# Nanobody variants against Sm D2

A phenylalanine on a β-strand of the seed plant small nuclear ribonucleoprotein Sm D2 marks the middle of the site examined here, with nonpolar and charged side chains around it. All structures and outcomes below are computational predictions, untested by experiment.

Target sequence: MSRPMEEDAPSKNEEEEFNTGPLSVLMMSVKNNTHVLINCRNNRKLLGRVRAFDRHCNMVLENVREMWTEPGKTGKGKKKAQPVNKDRFISKMFLRGDSVIIVLRNPK

Starting nanobody: EVQLLESGGGEVQPGGSLRLSCAASGFTVSDYLMSWYRQAPGKQREWVSIITRQGSIIYAESVKGRFTISRDNAKNTLYLQMSSLRAEDTAVYYCAREEPEDGDDYDLDAPEYWGQGTLVTVKP

The predicted pose of the binder on its target:
């Protein structure tokens, strides 16, 4: 039962499009079940796992932590309010590729 | 008034095929992001496939290669062609019209418009 250990070379079934920037990052998230951090045009950041995507960076994300900031409540003259960090959890979402500014691999 | 009517469900043997239809009224299918969901007994509803307004298509990993979403704009109908069916595909299948929350973000846990569903049973 023990056969050659160099089974399926990963790059054999993947076209050059998987080696290009944005697709490579998304494909690795799908394959390795790792998180990505996505900066979006609506001033929100998404930390989640990519479950599916297409060549236009439309994607389905799972277990997403959406993060943003809002102005603080205690703005007073020179003592400007500190921004308040907000987040929420989204179990599964679709994100249009047009919303994506940058996708970063989460270092682990 | 927005309405979605799923049909085409039934009982099938493992390895079999079914084609689900979703007749839409009150809107034009190609103007919206459209999706299929399924809910197996005792489980949460899960996303299956999406077709964008531009015609790009995305599948859940569990059905990729076995299911094909499509639409016929002349009939204003969304389809899901299912093949190589397995026992774990047994579920009520729903089509949905997705609504964005902040323009380009869509919450796939709570689509606003969906139909009554059609039951697919894959015999053990």
């Amino acid at each position: 039962m023990s056969r050659p250990m160099e089974e399926d070379a990963p790059s054999k079934n993947e076209e050059e499009e998987f080696n290009t920037g944005p697709l490579s990052v998304l494909m690795m998230s799908v394959k390795n079940n790792t998180h990505v951090l996505i900066n979006c045009r609506n001033n929100r950041k998404l930390l989640g796992r990519v479950r599916a995507f297409d060549r236009h960076c439309n994607m389905v994300l799972e277990n997403v932590r959406e993060m943003w900031t809002e102005p603080g409540k205690t703005g007073k003259g020179k003592k400007k309010a500190q921004p308040v960090n907000k987040d929420r959890f989204i179990s599964k979402m679709f994100l249009r590729g047009d919303s994506v500014i940058i996708v970063l691999r989460n270092p682990k | 008034e927005v309405q979605l009517l799923e049909s085409g469900g039934g009982e099938v043997q493992p390895g079999g095929s079914l084609r689900l239809s979703c007749a839409a009224s009150g809107f034009t299918v190609s103007d919206y992001l459209m999706s299929w969901y399924r809910q197996a007994p005792g489980k949460q509803r899960e996303w299956v496939s999406i077709i964008t307004r531009q015609g790009s298509i995305i599948y859940a990993e569990s059905v990729k290669g076995r299911f094909t979403i499509s639409r016929d704009n002349a009939k204003n109908t969304l389809y899901l062609q299912m093949s190589s069916l397995r026992a774990e595909d047994t579920a009520v299948y729903y089509c949905a019209r997705e609504e964005p929350e902040d323009g380009d973000d869509y919450d796939l846990d709570a689509p606003e418009y969906w139909g009554q569903g059609t039951l697919v049973t894959v015999k053990p």

Numbering runs sequentially along each chain, not by an antibody scheme. The phenylalanine, target F94, is initially covered by binder L33, I50, T52, Y106 and L108. Each candidate adds one binder mutation to the parent, the best design so far, and is compared with it.

## 1. D104L

D104 in CDR3 forms a salt bridge with target R96 and a hydrogen bond with target S99. With leucine here, predicted binding is essentially unchanged, and the parent stays. The pose shifts: L104 rests against target N42 and S99, and binder I58 reaches target F94. These contacts may offset the lost polar ones.

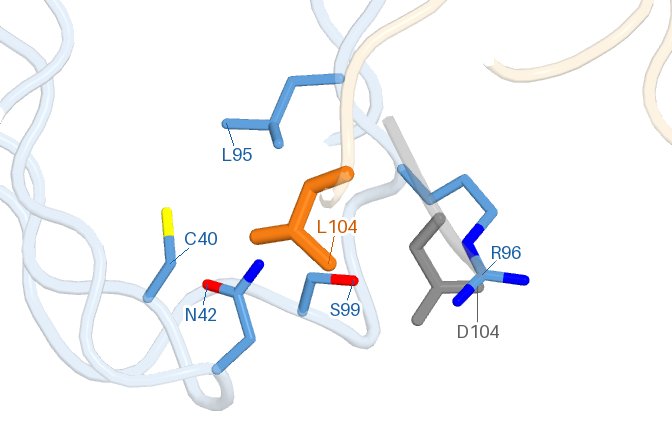
D104L near target N42, R96 and S99, with the old side chain gray, the new one orange and target residues blue. Only one of the repeated predictions is pictured each time, with dashes for its possible hydrogen bonds; only those that persist from model to model count as bonds in the text.

## 2. D109H

Histidine replaces D109, a CDR3 residue that only grazes target S91 and K92. The candidate ranks worse. It cannot be placed on the target with confidence, and the aspartate's sparse contacts do not explain why.

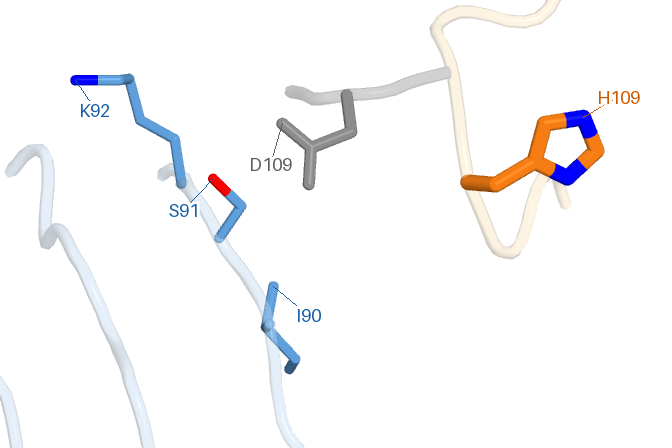
D109H laid onto the parent's pose, beside target I90, S91 and K92.

## 3. D109N

The same aspartate, at the edge of target S91 and K92, becomes asparagine. Predicted binding is reduced, and no reliable pose emerges. Since asparagine is similar in size but neutral, the negative charge may matter, either near target K92 or in shaping the loop.

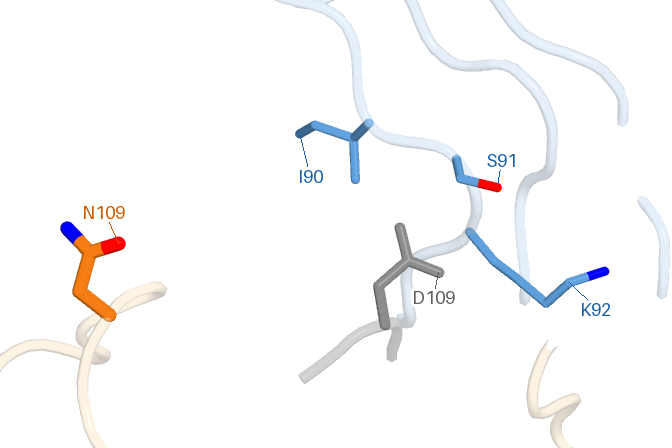
D109N superimposed on the parent's pose, with target I90, S91 and K92.

## 4. L108E

L108 in CDR3 lies against target V60, K92, M93 and F94, and shares a backbone hydrogen bond with that lysine. The glutamate candidate ranks worse. Its placement is uncertain, probably because burying a charge on this largely nonpolar patch is costly.

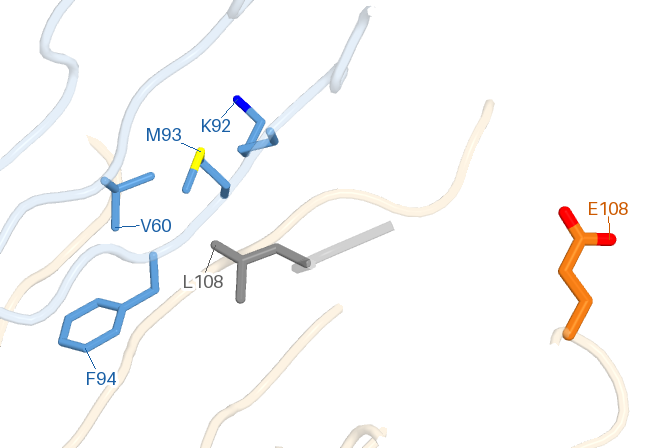
L108E laid onto the parent's pose, among target V60, K92, M93 and F94.

## 5. Y106N

Asparagine replaces CDR3 residue Y106, which both packs against target F94 and pairs with its backbone. Predicted binding is reduced, with no dependable pose. A small polar side chain is likely a poor substitute for the ring's broad packing surface.

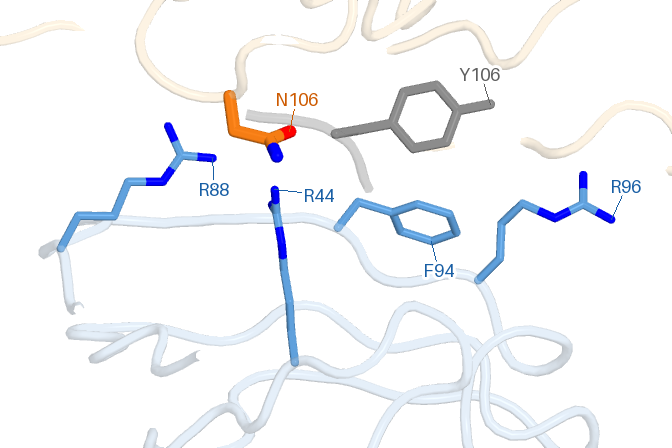
Y106N overlaid on the parent's pose, with target R44, R88, F94 and R96.

## 6. I58F

I58 in CDR2 sits on target A52, F53, D54 and N58. With phenylalanine in its place, the candidate ranks worse. The complex is too uncertain for contacts to supply a reason, and the starting design remains the parent.

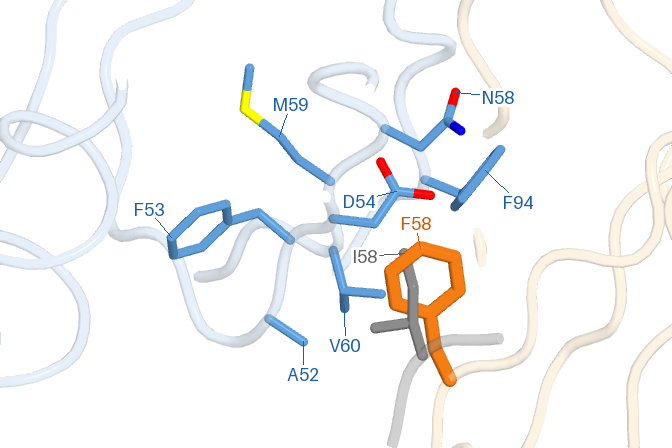
I58F near target A52, F53, D54, N58, V60 and F94.

## 7. D105K

D105 in CDR3 touches target M93 and lies near another acid, target E66. On mutation to lysine, predicted binding is greatly improved, and this candidate becomes the parent.

K105 forms a salt bridge with target E66 and lies along target L46, M93 and L95. The gain probably comes from turning repulsion into attraction while laying lysine's hydrocarbon stem on nonpolar surface. Together these appear to outweigh the nearby positive charge of target R44.

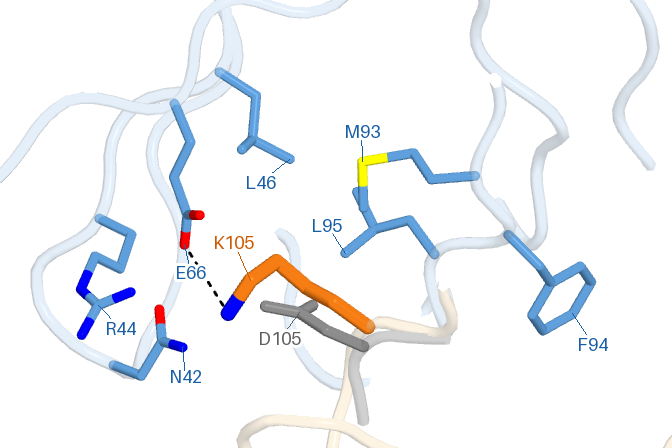
D105K with target R44, L46, E66, M93 and L95.

## 8. Y106I

In the new parent, Y106 contacts target R96 as well as F94. Changing it to isoleucine gives a candidate that ranks worse. I106 keeps the packing and backbone hydrogen bond with target F94 but loses R96. Elsewhere, binder D107 gains target I90 and binder I58 leaves target F53. Nonpolar character alone seems insufficient without the ring's reach.

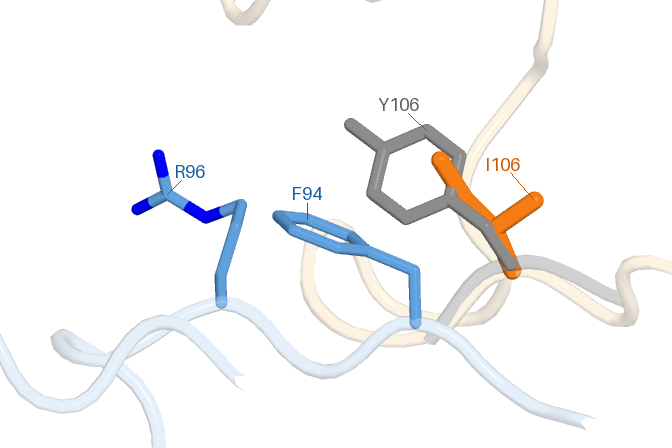
Y106I beside target F94 and R96.

## 9. I58F

Phenylalanine again replaces I58, which in the K105 parent touches target A52, F53 and N58. Predicted binding is about the same, and isoleucine is retained.

The ring extends to target D54, V60 and F94, and binder S56 gains a hydrogen bond to target D54. However, binder L108 loses target V60, so the changes may cancel. The contrast with candidate 6 suggests that a better-anchored CDR3 makes the ring tolerable.

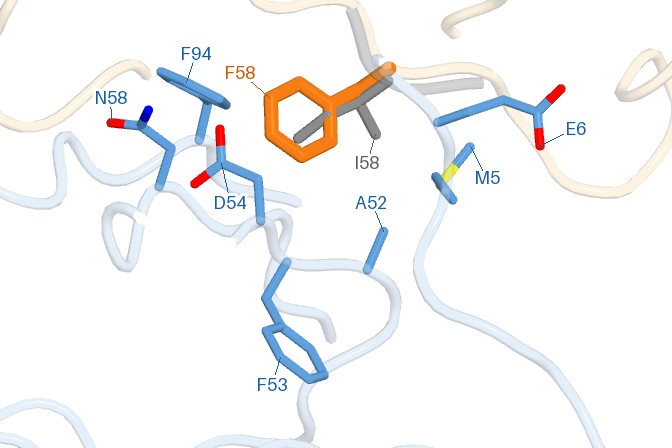
I58F in the K105 parent, with target A52, F53, D54, N58 and F94.

## 10. E101I

Isoleucine replaces E101, a CDR3 residue salt-bridged to target R88. The candidate ranks better and is carried forward. I101 packs against target R88 and I90, while binder D102 takes over the salt bridge and binder D107 meets target I90. The loop apparently gains nonpolar contact without giving up the charge pair.

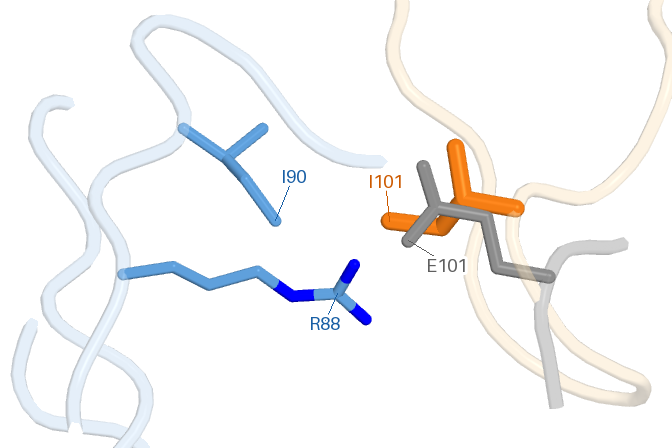
E101I beside target R88 and I90.

## 11. Q54E

Binder Q54 in CDR2 has no consistent contact with the target. Predicted binding is improved when it becomes glutamate, so the mutation joins D105K and E101I in the parent. E54 forms a salt bridge with target R96, the likely benefit of adding a negative charge with little change in shape.

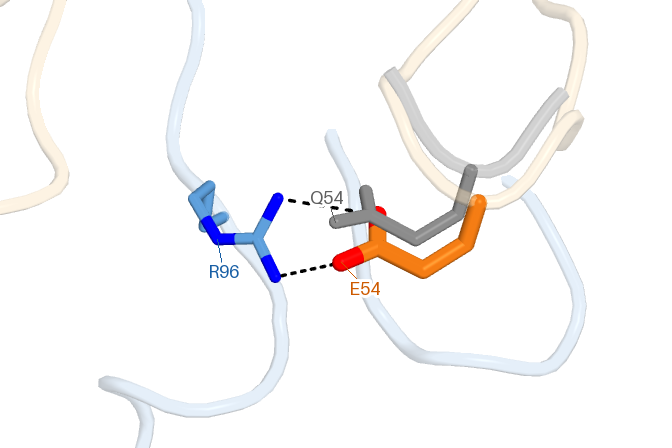
Q54E with target R96.

## 12. R53P

Proline replaces R53 in CDR2, whose positive charge lies close to target R96. The candidate ranks about level with the parent and is not kept. P53 only brushes that arginine. Either the repulsion is minor, or proline carries a cost that offsets its removal.

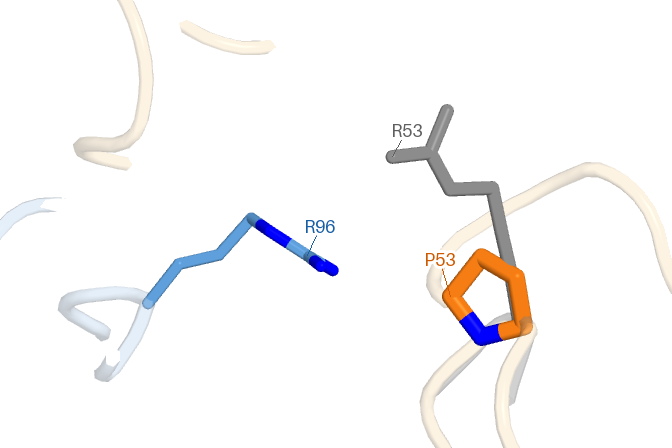
R53P near target R96.

## 13. D109Y

D109, still in marginal contact with target S91 and K92, becomes tyrosine. Predicted binding is sharply reduced. The tyrosine leans on target K92, and the pose shifts. Histidine, asparagine and tyrosine all remove the carboxylate, which suggests an electrostatic or loop-shaping role that the direct contacts do not reveal.

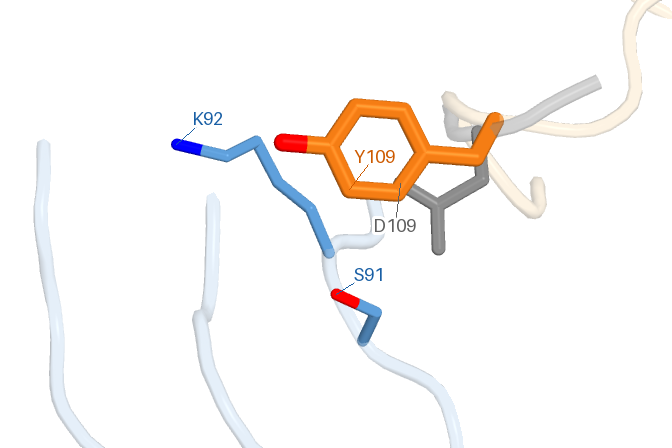
D109Y beside target S91 and K92.

## 14. D31S

Serine replaces D31 in CDR1, which makes no lasting target contact. Predicted binding is effectively unchanged, and the parent stands. S31 also stays clear of the target, consistent with a position outside the interface.

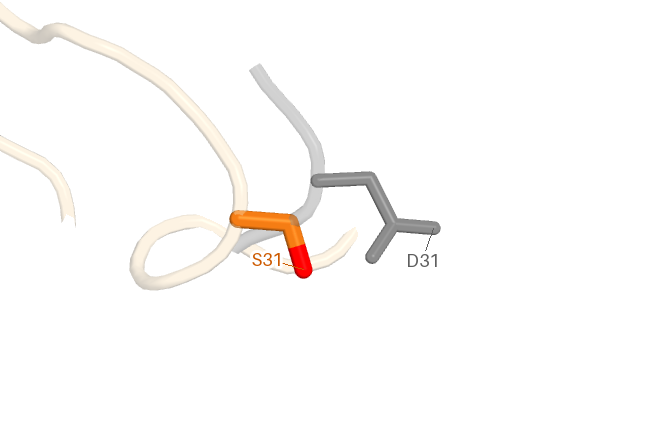
D31S, with no target residue close enough to be drawn.

## 15. Y106D

Y106, resting on target F94 and R96 with a backbone hydrogen bond to the former, becomes aspartate. This candidate ranks far worse and has no well-defined pose. An acid might seem suited to the nearby arginine, but as with asparagine and isoleucine, the loss of aromatic packing probably dominates.

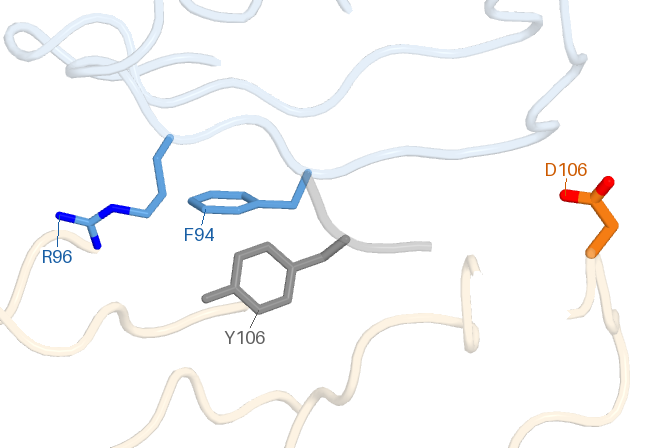
Y106D laid onto the parent's pose, beside target F94 and R96.

## 16. I57T

I57 in CDR2 lacks a stable target contact and is mutated to threonine. The ranking is much the same, so the mutation is not adopted. T57 just reaches target D54, apparently too lightly to matter.

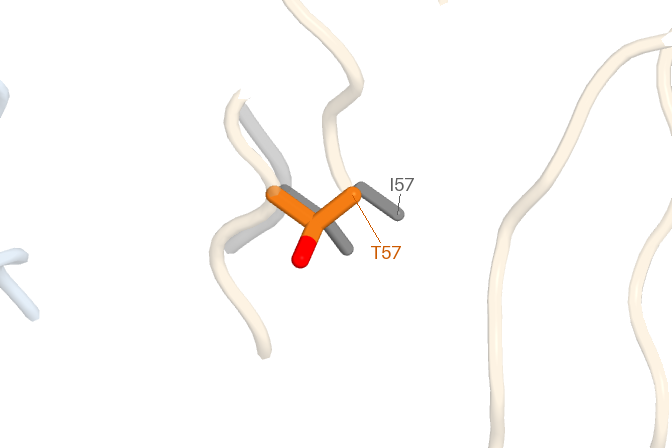
I57T, with no target residue near enough to appear.

## 17. D107T

Threonine replaces D107 in CDR3, which in this parent only skims target I90 and K92. Predicted binding is reduced. T107 lightly touches the same pair and target M93, while binder K105 now lies near the like charge of target R44. A subtle loop adjustment or the lost negative charge could be responsible, but the contacts do not settle it.

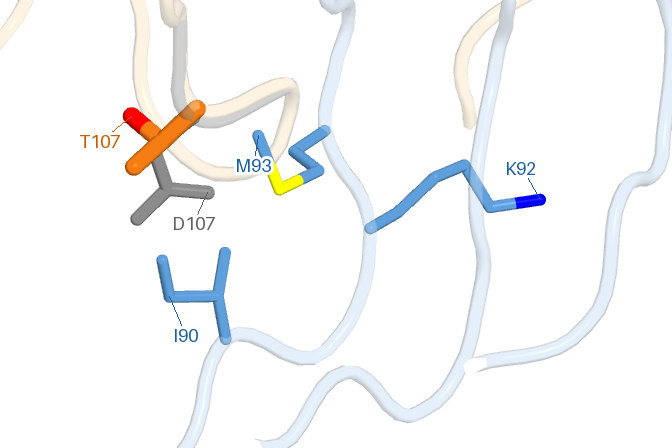
D107T with target I90, K92 and M93.

## 18. I58Y

Binder I58, seated on target A52, F53, D54 and N58, becomes tyrosine. The candidate ranks far worse.

Y58 hydrogen-bonds to target D54 and contacts target V60 and F94, but gives up isoleucine's original packing. Binder L108 also loses target V60. New contacts from binder W47 to target K92 and binder D102 to target N42 do not appear to compensate. Phenylalanine kept the original patch in candidate 9, so the hydroxyl may redirect the ring, although the parents differ.

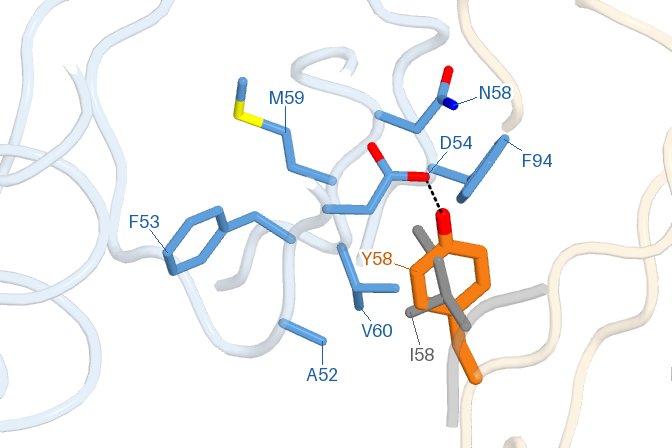
I58Y among target A52, F53, D54, N58, V60 and F94.

## 19. I101P

Proline replaces I101, which in this parent packs against target I90. Predicted binding is reduced. P101 makes no persistent contact, and binder D102 loses its salt bridges with target R44 and R88, though binder I58 gains target M59. Proline's constrained backbone may both remove the packing and misalign the neighboring acid.

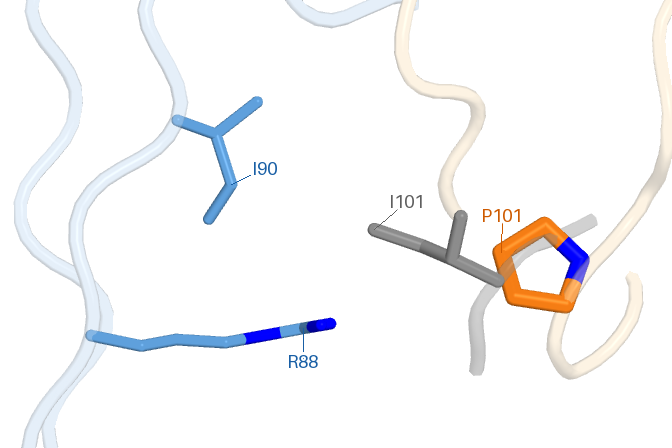
I101P beside target R88 and I90.

## The best-ranked design

Candidate 11, carrying Q54E, E101I and D105K, is the best of the series. It ranks far better than the start, and its interface is predicted with moderate confidence.

Final sequence: EVQLLESGGGEVQPGGSLRLSCAASGFTVSDYLMSWYRQAPGKQREWVSIITREGSIIYAESVKGRFTISRDNAKNTLYLQMSSLRAEDTAVYYCAREEPIDGDKYDLDAPEYWGQGTLVTVKP

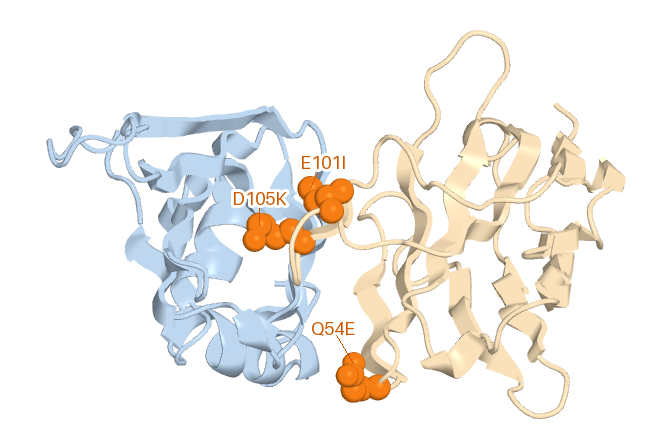
The whole final complex, with the target pale blue, the binder pale orange and the side chains changed by Q54E, E101I and D105K as orange spheres.

## What Sm D2 wants from a binder

The predictions favor a CDR3 that pairs its backbone with the target strand at K92 and F94 and covers it with side chains: tyrosine at binder position 106 and a nonpolar residue such as leucine at 108. Binder L33, I50 and T52 complete the cover over target F94, although they are not varied here. Isoleucine at binder position 58 suits the adjoining patch around target A52 and F53.

Around this core, the favored side chains match their local partners. Binder position 105, the source of the largest predicted gain, favors a long, positive side chain that crosses nonpolar surface to target E66. Binder position 54 favors an acid facing target R96. A nonpolar residue at 101 suits target I90, while binder D102 pairs with target R44 and R88. The binder's aspartates at 107 and 109 are worth keeping despite their light contacts.

The predictions disfavor an acid at binder positions 105 or 108, loss of the ring at 106, proline at 101 and tyrosine at 58, where phenylalanine is at best neutral.